# Tuning a nanobody against an archaeal Gar1/Naf1 protein

The target, a Gar1/Naf1 family protein from Heimdallarchaeum: MSAPPIKKLGRFLHISDLGNLIIKSPDKLPKIGSAVVTEKMVHIGVVNDIFGPVKAPYVSVKLKEGAQEYLSPETILYSLQPKKKRKQKKKRFK

The starting nanobody: EVQLVESGGGLVQAGGSLRLSCVASGITISDDVVAWYRQPPGNERDWVATIYRGNTNYADSVKGRFTVSRDNAKNTLYLQMNSLEPEDTATYYCWDLYYRIWGQGTLVTVSS

A model of the two together, with the target as the first chain:
């Protein structure tokens, strides 16, 4: 059985002046606060902003300390969807 | 009250084996992304291994020597470490991604 969906973000474009990882126009946008992982499920940071054009947004990821060790131009990044246990901390939108 | 507690560390000779345990309380880790990290003396924490459901991944430096596993009934994560080398000397930490919490660590010292 598959886990809750993991959204592919793709490769990063660059690291910003503030040290955040910038991903251009992923097919599926993550929620702010989502954990970001590599293909090996190594946690490298959290989504802290989504900005830019409506049709071609950028995703900003605040990196954990030491995360750059696990990143290369070829690294494919993913975001993790919240699970049922997160209802203790989550907000509900209607 | 949410807590991860590592144990099983100690002094071992090169070529030896150790099994680390991480017991979770206040949360259930069975569906979480959980991982082992290690911090060598004077260095940053390095990723070692991750388990998510039935999928495991390892740092290149430990692949083939270390095995991560989970016992859901005991709410416990394990790290079996074989063929230990002096370079494996570190404090080993358990980590849960969804709660973003660390254990206090357990020291592993590998002597030549």
């Amino acid at each position: 059985m598959s886990a809750p969906p993991i959204k592919k973000l793709g490769r990063f474009l660059h690291i910003s002046d503030l040290g955040n990882l910038i991903i251009k126009s992923p097919d599926k946008l993550p929620k702010i606060g989502s954990a970001v992982v590599t293909e090996k499920m190594v946690h490298i940071g959290v989504v802290n902003d989504i900005f830019g054009p409506v049709k071609a947004p950028y995703v900003s990821v605040k990196l954990k300390e030491g995360a750059q060790e696990y990143l290369s131009p070829e690294t494919i990044l993913y975001s993790l969807q919240p699970k049922k246990k997160r209802k203790q901390k989550k907000k509900r939108f209607k | 009250e949410v807590q991860l507690v590592e144990s099983g560390g100690g002094l071992v000779q090169a070529g030896g084996s150790l099994r680390l345990s991480c017991v979770a309380s206040g949360i259930t880790i069975s569906d979480d992304v959980v991982a082992w990290y290690r911090q060598p003396p004077g260095n940053e924490r390095d990723w070692v291994a991750t388990i998510y459901r039935g999928n495991t991944n390892y740092a290149d430096s430990v692949k083939g020597r270390f095995t991560v596993s989970r016992d859901n009934a005991k709410n416990t994560l394990y790290l079996q470490m074989n063929s230990l080398e002096p370079e494996d000397t570190a404090t080993y930490y358990c980590w849960d991604l969804y709660y973003r919490i660390w254990g206090q660590g357990t020291l592993v010292t590998v002597s030549s």

The site takes in the target's N-terminal tail, a loop running from E39 to H43, nearby strand residues such as A35 and L80, and the lysine-rich stretch around K83. The nanobody meets it with all three CDR loops and part of its framework. Residues are numbered sequentially along each chain, with no antibody numbering scheme.

Every structure and outcome here is a computer prediction, and none is a measurement. Each trial makes an edit to the current lead, the best design so far, and is judged against it.

## The CDR loops around target K40, M41 and K83

Q: Binder N57, in CDR2, rests against target K40. How would predicted binding shift if the binder took on N57D?

A: It would likely weaken sharply, and the model finds no reliable pose. An acid beside a lysine looks attractive, but target E39 is next door and binder D60 already pairs with K40, so more negative charge may be unwelcome.

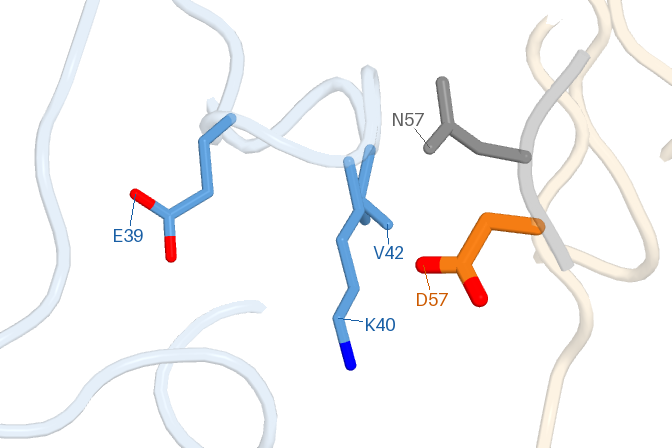
N57D near target E39, K40 and V42, with the old side chain gray, the new one orange and target residues blue. Only one of the repeated predictions is pictured each time, with dashes for its possible hydrogen bonds; the description keeps to bonds found in a majority of the models.

Q: Binder Y98, in CDR3, lies against target K83. Does Y98V cost us any predicted binding?

A: Yes, a great deal, and the binder's placement becomes uncertain. A short, branched valine probably cannot replace the broad surface that a ring offers to the lysine's hydrocarbon stem.

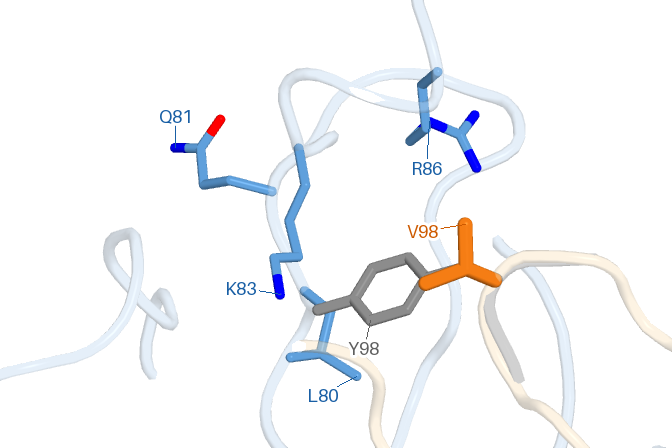
Y98V laid onto the earlier pose, with target L80, Q81, K83 and R86.

Q: Binder T50, in CDR2, touches target M41. How does T50R compare with the current lead?

A: It probably underperforms by a wide margin, with no convincing complex. Arginine is long and charged, likely a poor fit against a methionine flanked by target K40.

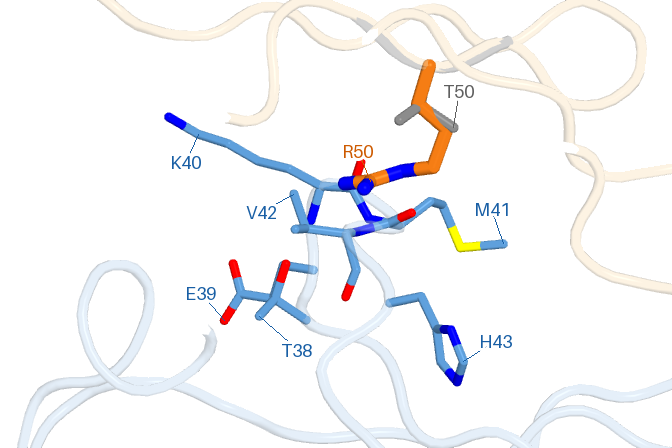
T50R laid onto the earlier pose, with target T38 through H43.

Q: Binder Y52, also in CDR2, sits against target I6 and M41. Is binding predicted to improve with Y52W?

A: No, it is predicted to be much worse, and no dependable pose emerges. Tryptophan keeps the position aromatic, so the trouble may be its larger ring system or the missing hydroxyl.

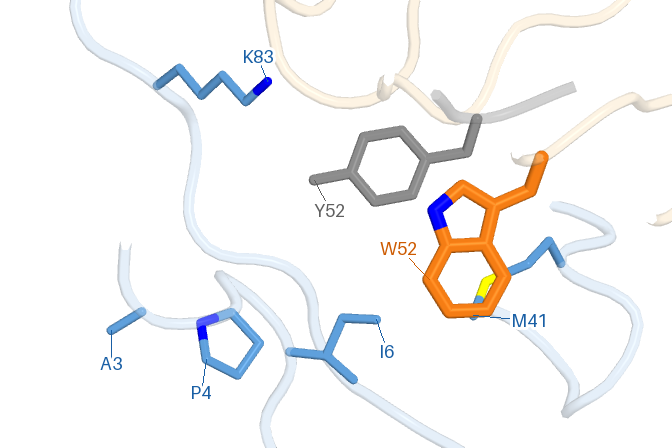
Y52W among target A3, P4, I6, M41 and K83.

Q: Binder D32, in CDR1, only grazes target K83. How would D32E shift predicted binding?

A: It would likely fall steeply, and the model cannot place the binder with confidence. The charge is unchanged, and so faint a contact does not explain the loss.

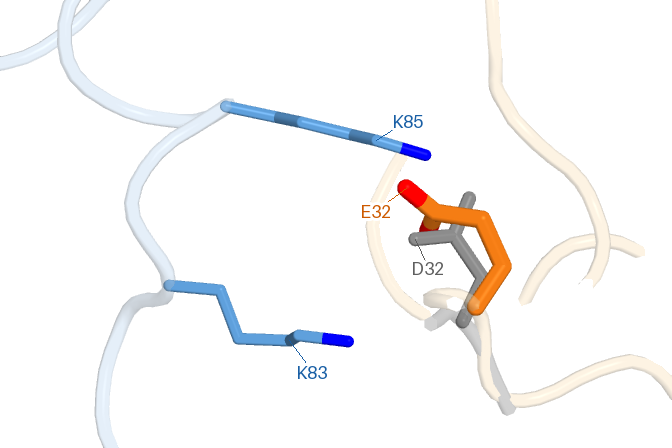
D32E laid onto the earlier pose, with target K83 and K85.

Q: Binder T50 still leans on target M41. Does T50V cost anything in modelled binding?

A: Yes, the predicted loss is large, and the pose is unreliable. Valine has nearly the shape of threonine, with a methyl replacing the hydroxyl, which suggests that the polar group matters here.

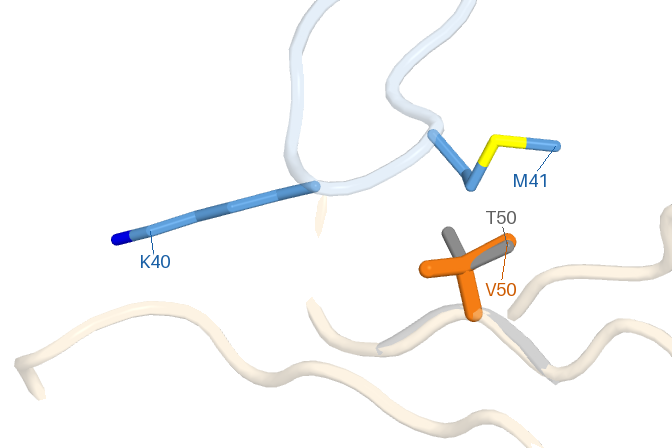
T50V laid onto the earlier pose, with target K40 and M41.

Q: The ring of binder Y52 covers target I6 and M41. How does Y52S measure up to the current lead?

A: It probably falls far short, with no trustworthy pose. Serine keeps a hydroxyl but likely leaves both hydrophobic partners out of reach.

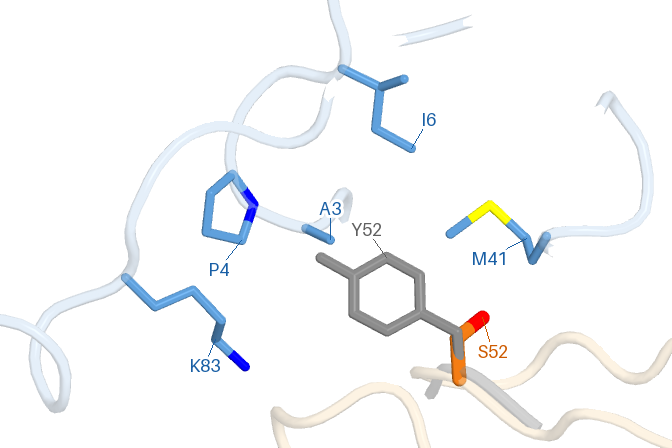
Y52S laid onto the earlier pose, with target A3, P4, I6, M41 and K83.

Q: Binder S30, in CDR1, makes no lasting contact with the target. Is the binder expected to bind better with S30Y?

A: No, about the same is expected, so the starting design remains the current lead. The tyrosine finds no steady partner either, which may explain the indifference. Elsewhere, binder E44 comes to touch target E65, without evident benefit.

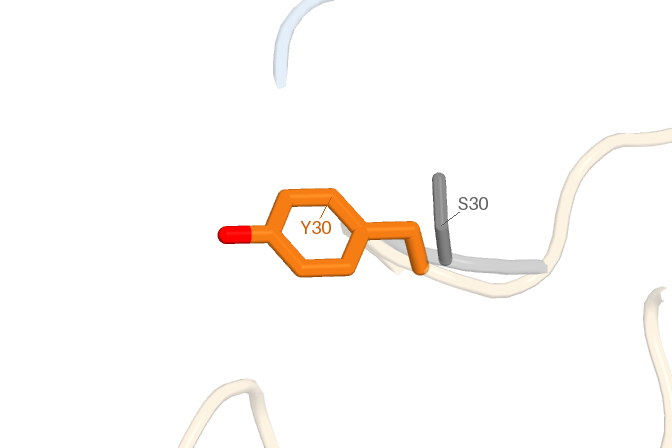
S30Y with the old binder laid onto the new pose, and no target residue near enough to draw.

## CDR3 and the lysine-rich stretch

Q: Binder Y99 rests on target K85. How would predicted binding shift with Y99F?

A: It would probably strengthen, and Y99F joins the current lead. F99 lies against target K83 instead, while binder Y98 gains contact with target L80. Dropping the hydroxyl may let the ring settle differently and draw its neighbour toward the leucine.

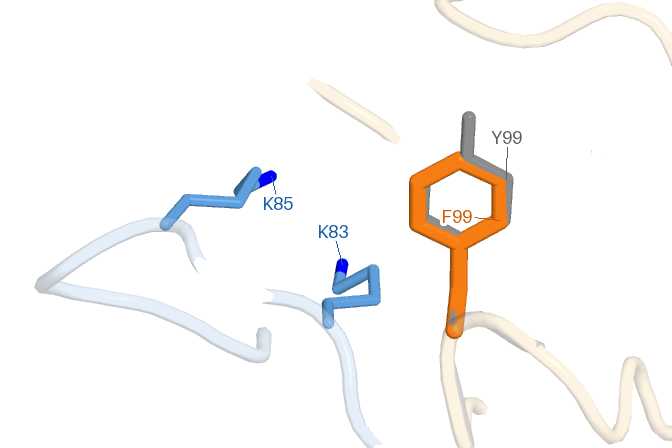
Y99F with the old binder laid onto the new pose, beside target K83 and K85.

## The surface around target M41

Q: Does T50S, which trims a methyl from the binder threonine touching target M41, cost any predicted binding?

A: No, the model expects a gain, and T50S is carried forward with Y99F. S50 keeps the contact with M41 and adds a hydrogen bond to its backbone. Without the methyl, the hydroxyl probably has more freedom to aim, a reading that also fits the poor showing of valine.

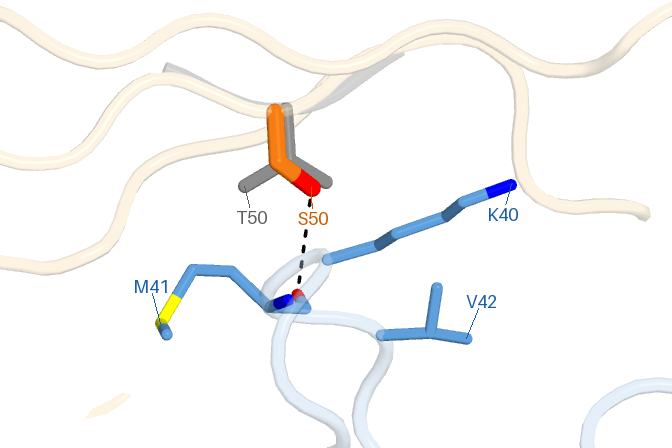
T50S beside target K40, M41 and V42.

Q: Binder Y52 contacts target I6 and M41. How does Y52L fare against the current lead?

A: It probably does far worse, leaving the pose in doubt. Leucine ought to suit those greasy partners, so hydrophobicity alone seems insufficient. Taken with tryptophan and serine, it points to a need for tyrosine's particular shape, perhaps including the hydroxyl at its tip.

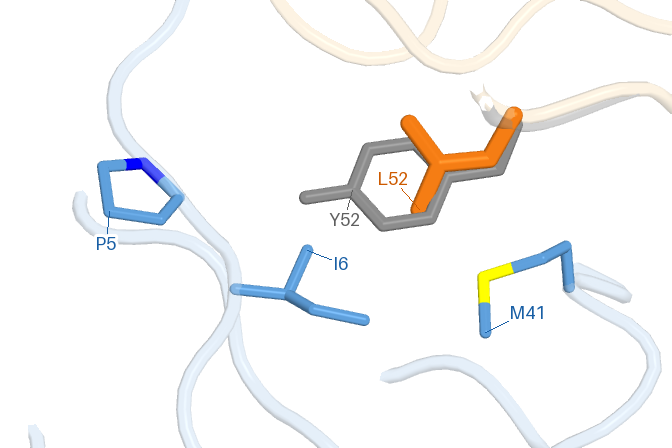
Y52L laid onto the earlier pose, with target P5, I6 and M41.

Q: Binder S50 touches target M41 and hydrogen-bonds to its backbone. Is modelled binding better with S50R?

A: No, it is predicted to be far worse, with no credible docking. Arginine now fares badly in both backgrounds, probably because it is too large for a spot so close to the target's main chain.

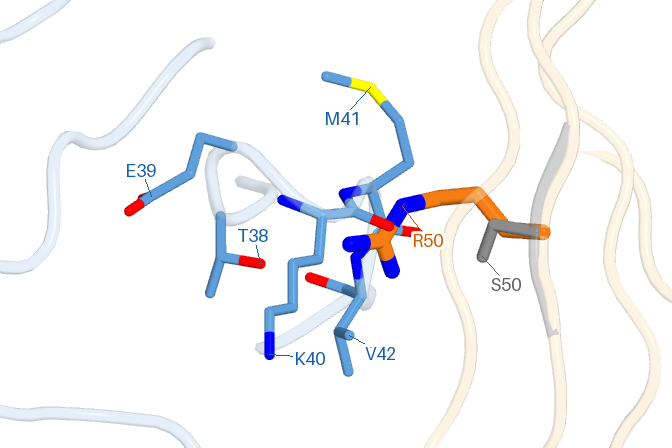
S50R laid onto the earlier pose, with target T38 through V42.

Q: Binder V33, in CDR1, also presses on target M41. How would predicted binding change with V33A?

A: It would likely weaken greatly. A33 still reaches M41, but binder S50 stops packing against that residue and gains a hydrogen bond to the backbone of target K40. Binder D32 leaves target A3 for a salt bridge with K83. Valine's bulk may hold the fit around M41 together, and the new polar contacts apparently do not compensate.

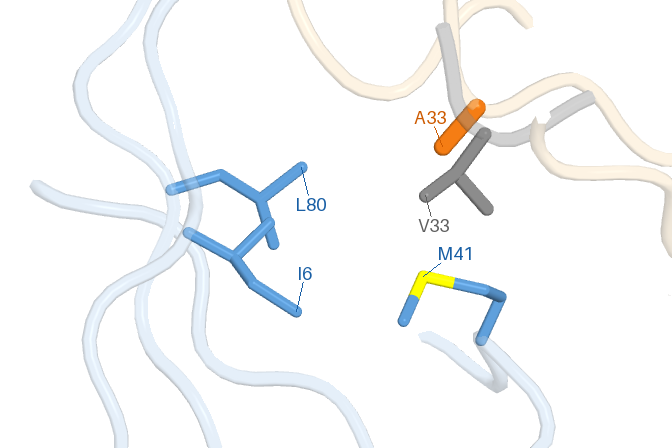
V33A with target I6, M41 and L80.

## Where the target's N-terminus meets K83

Q: In the current lead, binder F99 touches target M1 and K83. Does F99V carry a cost in predicted binding?

A: Yes, a heavy one. V99 has no steady partner and the pose shifts. Binder D32 again trades target A3 for a salt bridge with K83, and binder Y37 loses its hydrogen bond to the backbone of target H43. Tyrosine and phenylalanine both reach the target from here, so a ring probably helps set the binder's orientation.

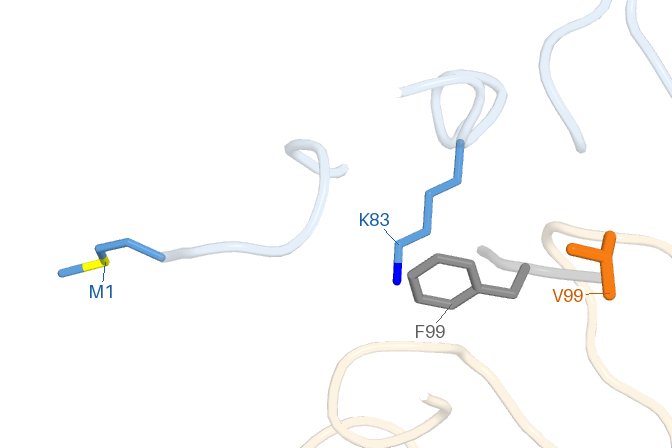
F99V with target M1 and K83.

## CDR2 along the target's K40 loop

Q: Binder N57 lies alongside target K40. How does N57E compare with the current lead?

A: It probably underperforms. E57 still touches K40 but forms no salt bridge with it. Both acids lose ground at this position, perhaps through repulsion from target E39, which the longer glutamate may partly escape.

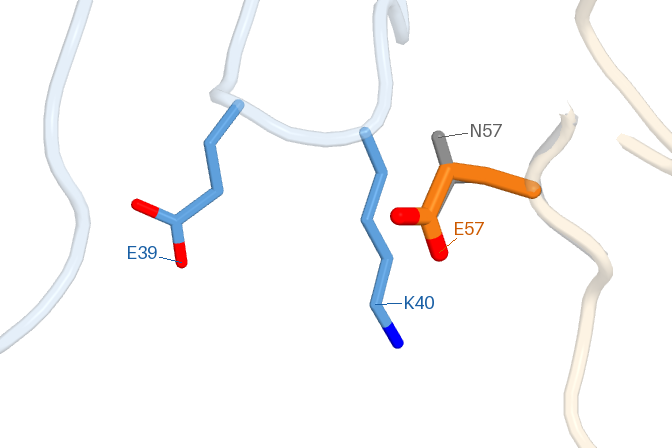
N57E beside target E39 and K40.

Q: Binder S50 holds target M41 through packing and a hydrogen bond to the backbone. Does S50L improve predicted binding?

A: No, the prediction is much worse, and the model cannot settle on a pose. Leucine often pairs well with methionine, but here it removes the hydroxyl and likely crowds a tight space.

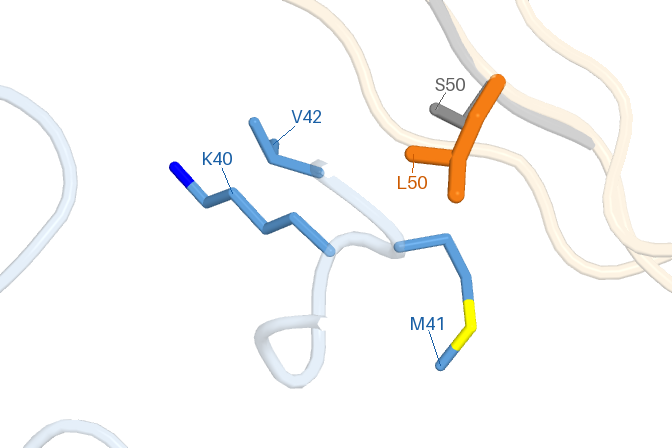
S50L laid onto the earlier pose, with target K40, M41 and V42.

## CDR3 near target G33 and A35

Q: Binder R100 hydrogen-bonds to the backbone of target G33 and leans on A35. How would predicted binding shift if the binder took on R100M?

A: It would probably strengthen, and the edit is kept. M100 gives up those contacts and settles against target P82. A flexible, nonpolar side chain suits a proline ring, and shedding a positive charge may also help against such a basic target.

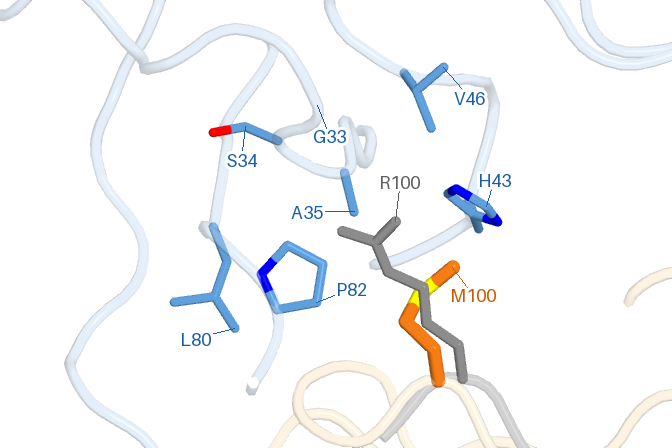
R100M among target G33, A35, H43, L80 and P82.

## The interface as a whole

The best design carries T50S+Y99F+R100M and is predicted to bind far better than the start, in a confidently modelled pose.

Its sequence: EVQLVESGGGLVQAGGSLRLSCVASGITISDDVVAWYRQPPGNERDWVASIYRGNTNYADSVKGRFTVSRDNAKNTLYLQMNSLEPEDTATYYCWDLYFMIWGQGTLVTVSS

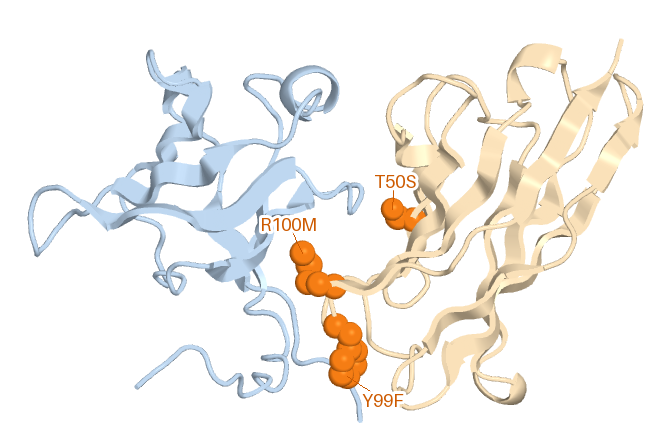
The final complex, with the target pale blue, the binder pale orange and the side chains of T50S+Y99F+R100M as orange spheres.

## What this target wants from a binder

The predictions favor a close fit around target M41, supplied by binder V33, S50 and Y52. Position 33 does better with valine's bulk than with alanine. Position 50 wants a small side chain whose hydroxyl can reach the target backbone. Position 52 wants tyrosine, which in the best design covers target I6 and M41 and hydrogen-bonds to the I6 backbone.

In CDR3, they favor aromatic and nonpolar side chains. Binder Y98 spans target A3, P4, L80, P82 and K83, and its backbone hydrogen-bonds to that of K83. Phenylalanine at 99 meets target M1 and K83, and methionine at 100 meets P82.

Other binder residues complete the modelled interface, though no trial tests them. W47 lies on target K40, V42 and Y70, while Y37 and W95 engage target H43, and L97 touches target V37 and L80.

The predictions argue against bulky or purely hydrophobic residues at binder position 50, against swapping the rings at 98 and 99 for valine, and against lengthening D32. They also prefer neutral asparagine to either acid at 57. For all the target's lysines, the favored design relies on snug packing and hydrogen bonds to the backbone more than on charge pairing.